# Shaping a nanobody against a DUF3108 protein

The target was a DUF3108 domain-containing protein from a Gemmatimonadota bacterium, and the sequence used may be just one domain of it. The binding site lay across a set of β-strands and neighboring loops, where acidic side chains sat among threonines, small nonpolar residues and aromatic rings.

Target sequence: MNTIPAELNAIAGQLQNYNVPEQTVQLDSNCKLTYEILQWTNTHPDRLTDDRPIGTVEISRYNTENGAEYQIVEKRNGGGREIYEATVTTAQDERIGESIQDWELAWYQAETPDKRLLINGAVRETTIEMNGTAGKKHLSADTPISCQWILSFALANCATPMDETFTTIDELTYCKTNQLLHGPEQIESNGQSLFSYRHTGQGTLPIHYVFDSQKRPVFVTFTLLSWILRNIELI

Starting nanobody sequence: EVQLVESGGGLVQAGGSLRLSCAASGSIADMLSMGWYRQAPGKQRVVVASIFRSGTTSYSNSVKGRFTISRDNAKNTVYLQMNSLKPEDTAVYYCWLWLIGRGTYWGQGTQVTVSS

Predicted complex (target, then binder):
Amino acid sequence: MNTIPAELNAIAGQLQNYNVPEQTVQLDSNCKLTYEILQWTNTHPDRLTDDRPIGTVEISRYNTENGAEYQIVEKRNGGGREIYEATVTTAQDERIGESIQDWELAWYQAETPDKRLLINGAVRETTIEMNGTAGKKHLSADTPISCQWILSFALANCATPMDETFTTIDELTYCKTNQLLHGPEQIESNGQSLFSYRHTGQGTLPIHYVFDSQKRPVFVTFTLLSWILRNIELI
Amino acid sequence: EVQLVESGGGLVQAGGSLRLSCAASGSIADMLSMGWYRQAPGKQRVVVASIFRSGTTSYSNSVKGRFTISRDNAKNTVYLQMNSLKPEDTAVYYCWLWLIGRGTYWGQGTQVTVSS
Repeated sequence: MNTIPAELNAIAGQLQNYNVPEQTVQLDSNCKLTYEILQWTNTHPDRLTDDRPIGTVEISRYNTENGAEYQIVEKRNGGGREIYEATVTTAQDERIGESIQDWELAWYQAETPDKRLLINGAVRETTIEMNGTAGKKHLSADTPISCQWILSFALANCATPMDETFTTIDELTYCKTNQLLHGPEQIESNGQSLFSYRHTGQGTLPIHYVFDSQKRPVFVTFTLLSWILRNIELI
Repeated sequence: EVQLVESGGGLVQAGGSLRLSCAASGSIADMLSMGWYRQAPGKQRVVVASIFRSGTTSYSNSVKGRFTISRDNAKNTVYLQMNSLKPEDTAVYYCWLWLIGRGTYWGQGTQVTVSS
């Protein structure tokens, strides 16, 4: 009868007018996903959000022999008009699909790209090493490592993610251990069968990674923002 | 406008060595990362090696210990030293670089053929 908690019902409502992309691209091929960033709309009389997209996320994945290399661009038009540009390498991981190995990030505001912050990181054996901001070094012997840009792709290529703990590095700048994946949970919206993995953990408000029947990551929702997939292309 | 020119490819016997070069013809002061991809006939491009602005390098497992990526910032050039070459290394090798705020630029490719 009622098998969907309130969070899943909200997602189904948000997607009631959304159609998944028509392109049939295998996500284990070299491909690029393009999302629009949406801000949650309040039904309050004085509406504080607009209906326009407030940014984009572009995630390009290229195969390596043992994982992938990602090129990521996130642009936000709200607030400070922030731009994130990152290169990330991963290795295959049986638990969550892929685990981060190395990354480099440039963060800046669109009007002043010469005032960028540069951050790099690497996983060496069981140690996470970060430079460029006050990053937290963490020893992780058995915990795979991800972030919001990688996990959406990594779960698409993981046939059965286990009930696992993992480490996330939010925006590739801030490390959080003891994160959990739950699911999948089924969602029906606009005649489409979807499913969701729920990311929780200490310091993390719930994040849903929503997939269509072809395991494409069509919707990601955070506390204040959501990503909606607009395009998939081979590259 | 930035253009990338690869050189150093060719035919070599198994066990031999080649050094690929990729020179950028423009300002690359805003470079974030650079690397090499290869594409064997009938297959997708796969990453071979990357070098970050920080100097951190990353390699595919099949080339670790045999290939070395390096960069010469004064010459706007990235190199791939390929030792102990195997027939499986036969491919077109493409260099790439990422400029902050401008995106990724690709070279035209250079053929490497390793005979057994």

Every structure and outcome here came from computational prediction, and none was measured in an experiment. Residues are numbered sequentially along each chain, not by an antibody scheme.

In the starting model, the nanobody used all three of its binding loops, CDR1, CDR2 and CDR3. Its Phe52 and Trp98 rested on the target's strands, while its framework residue Val47 formed a backbone-to-backbone hydrogen bond with target Asn63. Each design was made from the running best and compared with it.

## CDR2 and CDR1 around target Glu104

The design Ser50Arg/Arg53Asp/Ser54Thr was predicted to bind far worse than the starting nanobody, which remained the running best. Ser50 had hydrogen-bonded to target Glu69, and arginine replaced this with a salt bridge while also bonding to target Thr89. However, binder positions 53 and 54 lost their backbone hydrogen bonds to target Glu104 and now only grazed target Leu118 and Asn120. The backbone bond from framework Val47 also disappeared. These losses may have outweighed the new charge pair, although no single mutation could be blamed.

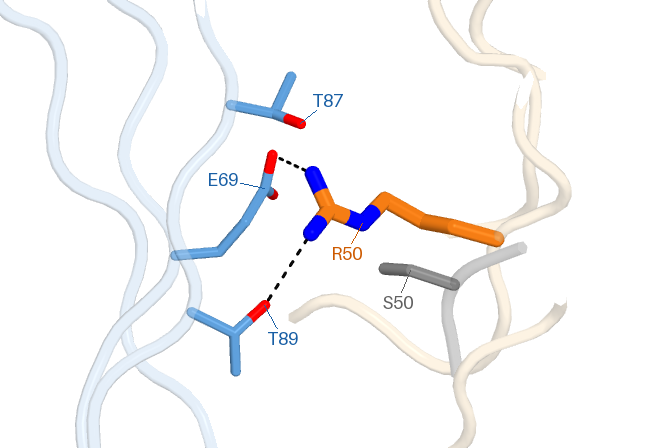
Ser50Arg is shown near target Glu69, Thr87 and Thr89, with the old side chain gray, the new one orange and the target's residues blue. These views use one predicted model apiece and draw its polar contacts as dashes; a bond that most other predictions lack is treated as absent in the text.

Leu32Phe, in CDR1, was predicted to improve binding and became the running best. Leucine had leaned on target Glu104, whereas phenylalanine also reached target Glu85, Leu105 and Ala106. The neighboring binder Ser33 gained a hydrogen bond to target Glu104, although binder Gln44 and Ser54 each lost a bond. Even glutamates offer nonpolar surface along their carbon stems, and the broader ring probably covered this patch more fully.

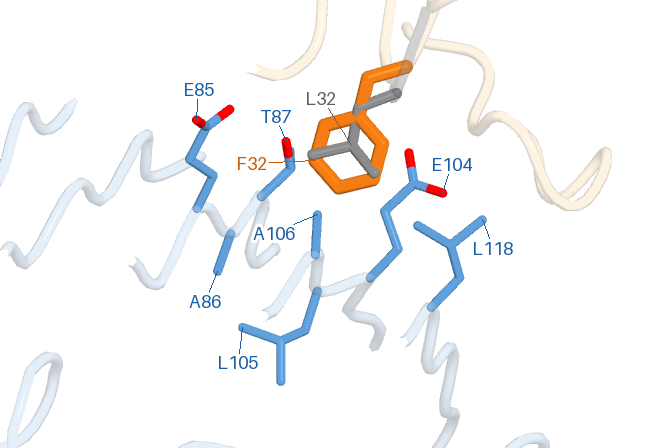
Leu32Phe is shown beside target Glu85, Glu104, Leu105 and Ala106.

With Phe32Trp, the modelled interaction got weaker, so phenylalanine stayed. The indole hydrogen-bonded to target Glu104 and extended to target Leu118, but it gave up target Glu85, and binder Arg53 lost its own contact with that leucine. The larger ring may have taken space from a neighbor instead of adding useful coverage.

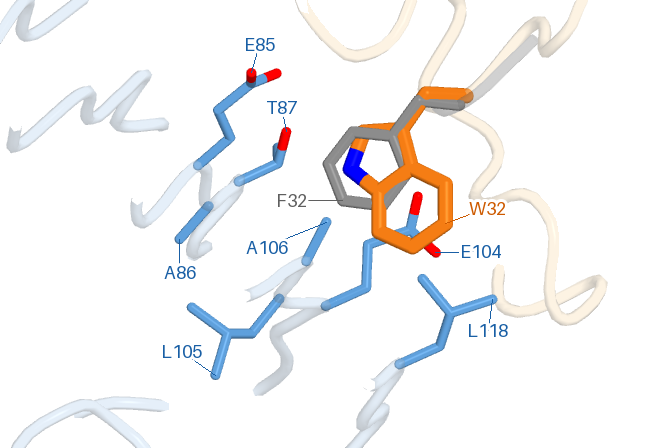
Phe32Trp is shown among target Glu85, Glu104, Ala106 and Leu118.

## Phe52 and the surrounding loops

Phe52Tyr/Ser58Phe/Ile100Val gave a much poorer predicted binder and was dropped. Tyr52 kept the same partners as phenylalanine, namely target Thr87, Asp102, Trp103 and Glu104. Phe58 lay against target Thr64 and Thr89, where serine had hardly reached the latter. In CDR3, the shorter Val100 held on to target Tyr108 but lost target Ala106 and Arg116. That thinner packing was one plausible cost, and a poorly accommodated hydroxyl on Tyr52 was another.

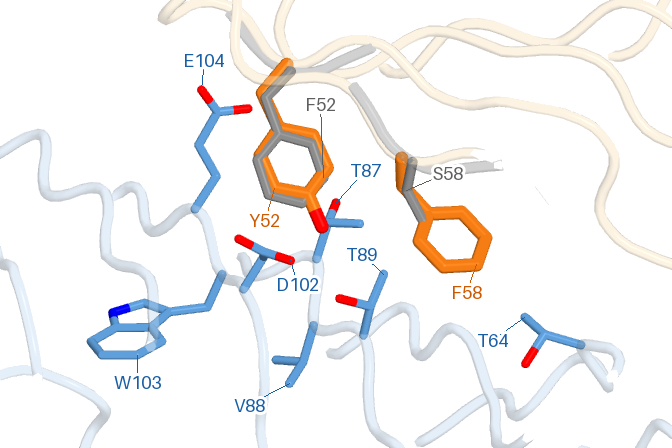
Phe52Tyr and Ser58Phe are shown with target Thr64, Thr87, Thr89, Asp102, Trp103 and Glu104.

Phe32Asp/Ser50Ile/Phe52Trp was predicted to be severely damaging, leaving the running best unchanged. The nanobody could not be placed reliably on the target, so there were no new contacts to interpret. On chemical grounds, Asp32 would bring negative charge close to target Glu85 and Glu104, Ile50 could not keep serine's hydrogen bond to target Glu69, and Trp52 would need more room.

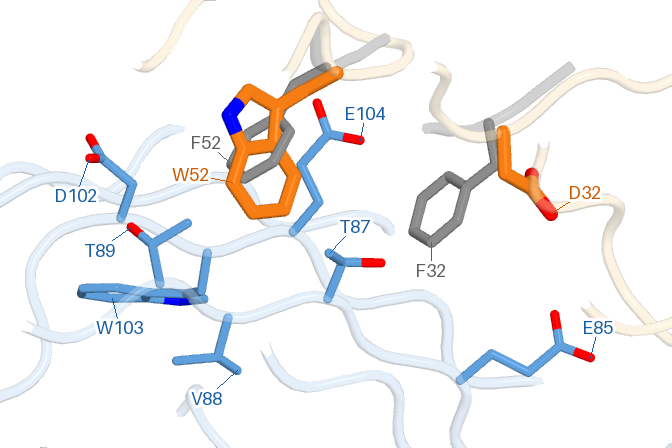
Phe52Trp and Phe32Asp are shown with target Glu85, Thr87, Asp102, Trp103 and Glu104.

## CDR3 near target Glu85 and Tyr108

Gly101Ala was predicted to be tolerated, with essentially no change, and was not adopted at this step. Like glycine, alanine hydrogen-bonded through its backbone to target Glu85 and Tyr108. It added packing against target Tyr108 and Pro113, while framework Asn61 lost touch with target Asn66. There appeared to be room for a methyl group, but little reward for it.

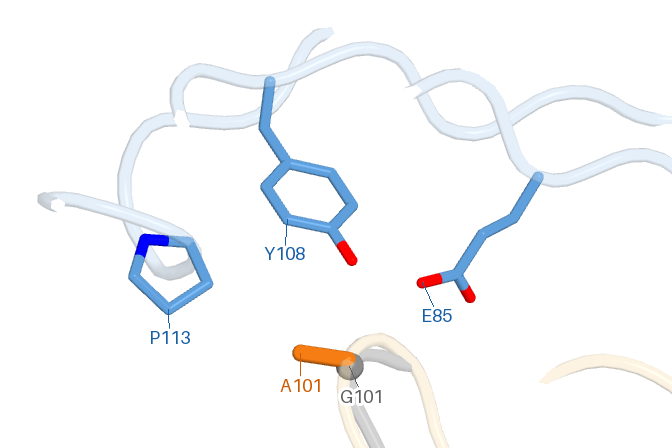
Gly101Ala is shown next to target Glu85, Tyr108 and Pro113.

Gly101Leu made the modelled interaction much weaker and was set aside. Leucine kept the backbone bonds and touched the same target residues as alanine had, so its own contacts did not explain the difference. Elsewhere, binder Ser33 lost its hydrogen bonds to target Thr87 and Glu104. One possibility is that accommodating the bulkier side chain shifted the way the loops sat.

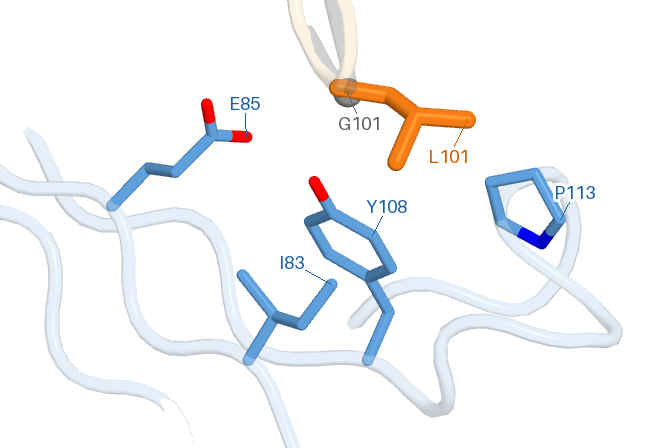
Gly101Leu is shown with target Ile83, Glu85, Tyr108 and Pro113.

Thr56Ile/Trp98Tyr/Gly101Ser was predicted to impair binding greatly and was not kept. Trp98 had spread over target Gln71, Val73, Glu85 and Ala86, but tyrosine retained only the packing and hydrogen bond with the glutamate. Ser101 lost the backbone bond to target Tyr108, while Ile56 added target Asn120 to its contact with target Asp102. The shrunken aromatic footprint was a likely contributor, though it was never tested alone.

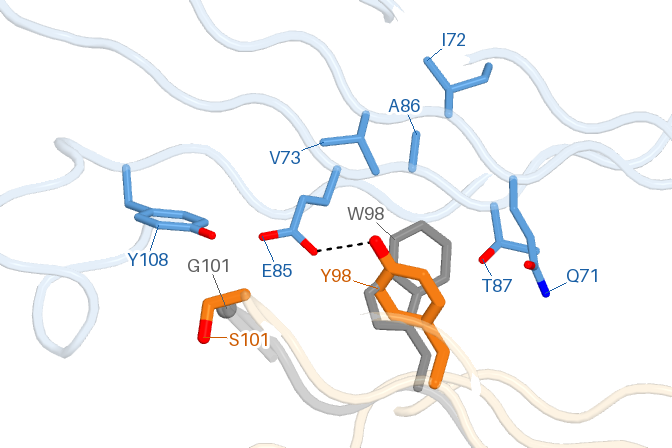
Trp98Tyr and Gly101Ser are shown against target Gln71, Val73, Glu85, Ala86 and Tyr108.

## CDR1 and the edge of CDR2

The Phe32Tyr design was a far poorer predicted binder, and Phe32 remained. Tyrosine hydrogen-bonded to the backbone of target Leu105 and still touched target Glu104 and Ala106, but no longer target Glu85. Binder Ser33 and Tyr37 also lost hydrogen bonds, to target Glu104 and Glu69 respectively. A hydroxyl that leaves water needs a partner, and finding one may have pulled the ring out of its better position.

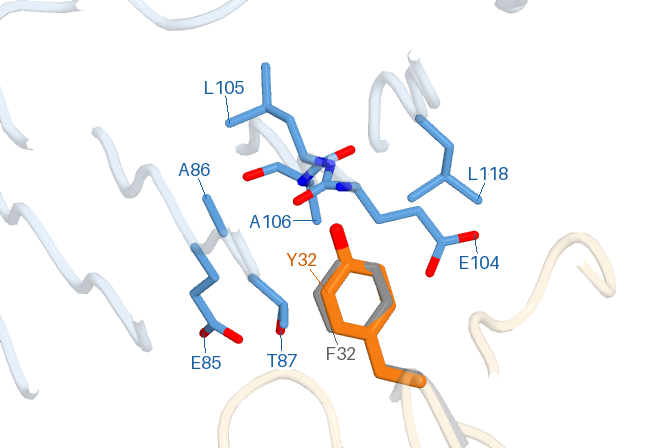
Phe32Tyr is shown near target Glu85, Glu104, Leu105 and Ala106.

Ser54Ala left predicted binding about the same, and the running best kept its serine. Both side chains rested against target Asn120, and no other contacts changed. The hydroxyl therefore seemed dispensable in this background.

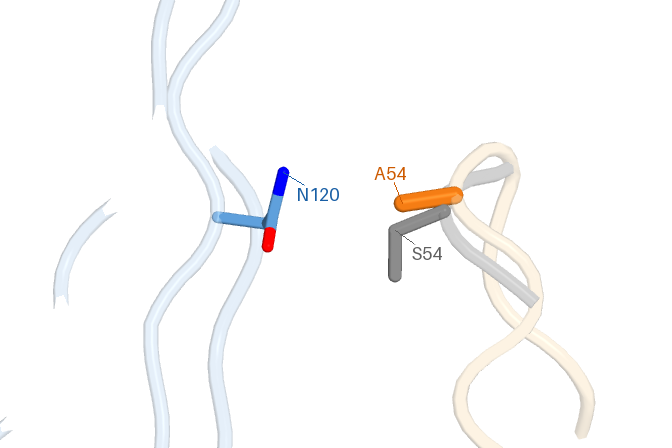
Ser54Ala is shown beside target Asn120.

With Asp30Tyr/Thr56Ile/Ser58Tyr, the nanobody was predicted to bind much worse, and the mutations were discarded. Tyr30 still touched target Arg116 but could not reproduce aspartate's salt bridge to it. Ile56 again reached target Asn120, and Tyr58 settled against target Thr64 and Thr89. As in the design containing Phe58, the framework lost packing with target Asn30 and Asn66. The missing charge pair or a nudge from the ring at position 58 could have been responsible, as could Ile56.

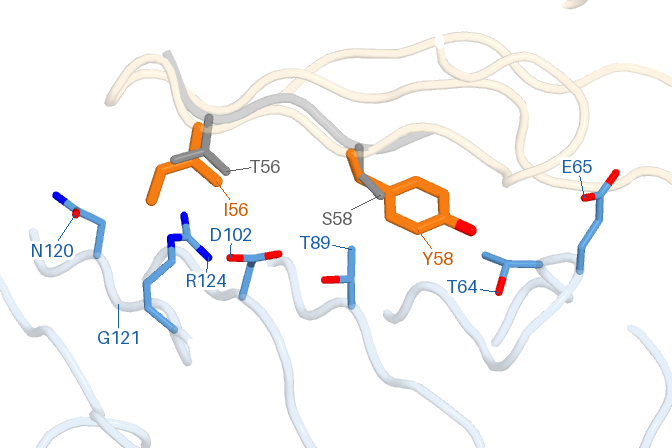
Thr56Ile and Ser58Tyr are shown with target Thr64, Thr89, Asp102 and Asn120.

## CDR1 and CDR3 across the strands

Ser33Asp/Phe52Tyr/Ile100Trp was predicted to be highly damaging and did not replace the running best. No dependable arrangement of the complex emerged, so any explanation was tentative. Ser33 had hydrogen-bonded to target Thr87 and Glu104, and an aspartate would probably repel that glutamate. Tryptophan may also have been too large for the space that Ile100 filled beside target Ala106, Tyr108 and Arg116.

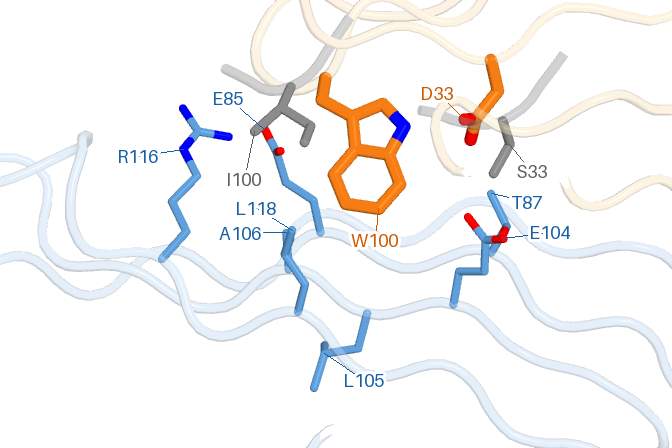
Ile100Trp and Ser33Asp are shown with target Glu85, Thr87, Glu104, Ala106 and Arg116.

Phe32Leu/Gly101Ala/Thr104Val made the modelled interaction stronger, and all three mutations were carried forward. The restored Leu32 touched target Glu85, Ala86, Thr87 and Glu104, a wider footprint than it had at the start. Ala101 nestled against target Tyr108 and Pro113, keeping its backbone bond only to target Glu85. Binder Val104 gave up threonine's hydrogen bond to target Gln71 and scarcely reached that residue. Meanwhile, binder Ser54 took over from Ser33 in bonding to target Glu104.

Earlier, Leu32 had fared worse than phenylalanine and Ala101 had been neutral. This pointed to Thr104Val or to the combination, but no design isolated the valine, and its own contacts did not explain the gain.

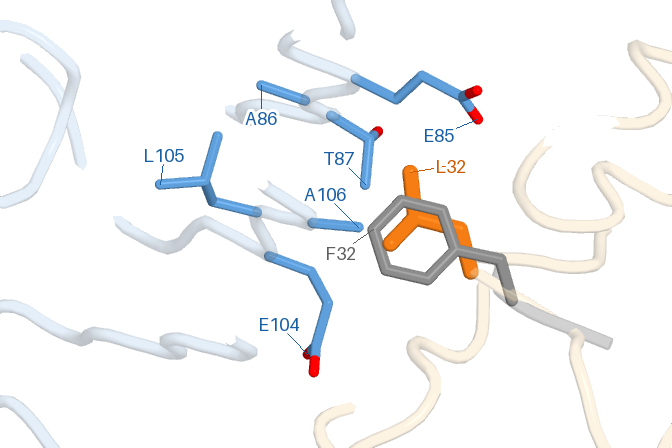
Phe32Leu is shown among target Glu85, Ala86, Thr87 and Glu104.

Leu32Ala, made from this new running best, was predicted to impair binding sharply, so leucine stayed. Alanine only brushed target Glu104 and lost target Glu85, Ala86 and Thr87. Hydrogen bonding to target Glu104 passed back from binder Ser54 to Ser33. A methyl group was apparently too small to cover the patch.

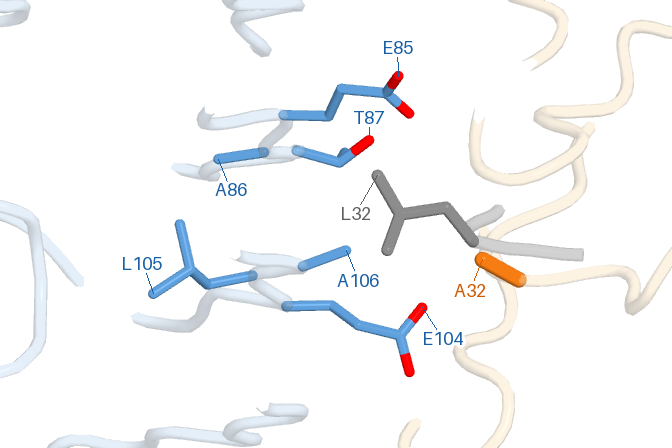
Leu32Ala is shown facing target Glu85, Ala86, Thr87 and Glu104.

## The whole interface

The best design overall differed from the start only by Gly101Ala/Thr104Val, because position 32 had returned to leucine. It was predicted to bind far better than the starting nanobody, and its interface was modelled with confidence.

Final nanobody sequence: EVQLVESGGGLVQAGGSLRLSCAASGSIADMLSMGWYRQAPGKQRVVVASIFRSGTTSYSNSVKGRFTISRDNAKNTVYLQMNSLKPEDTAVYYCWLWLIARGVYWGQGTQVTVSS

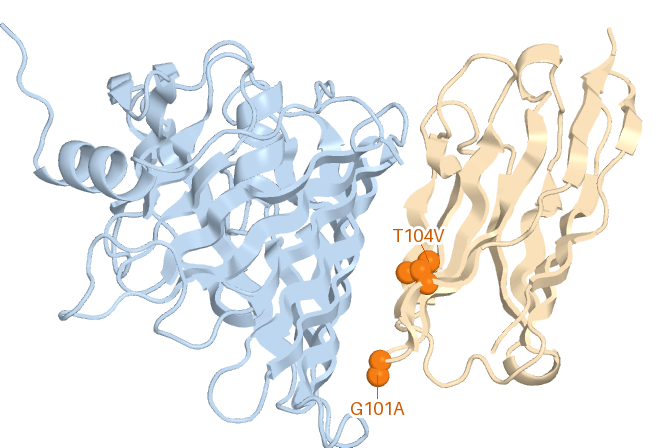
The whole final complex is shown with the target pale blue, the binder pale orange and the side chains that differ from the start as orange spheres.

The predictions favored a medium-sized, fully nonpolar side chain at binder position 32, either leucine or phenylalanine, between target Glu85 and Glu104. They favored a small residue at binder position 101, with alanine accompanying Val104 in the best design, and accepted serine or alanine at position 54.

The rest of the modelled interface was carried by the binder's aromatic Phe52 and Trp98, aliphatic Ile100, Asp30 paired with target Arg116, and Ser50 bonded to target Glu69. The framework added contacts along target residues 62 to 66. Those loop positions were changed only in combinations, so the case for preserving each is less direct.

The predictions argued against alanine, tyrosine or tryptophan at position 32 and leucine at 101. More tentatively, they disfavored acidic residues at 32 or 33 and aromatic rings at 58. On this surface, they preferred a close fit that preserved nonpolar packing over extra bulk or an added hydrogen bond.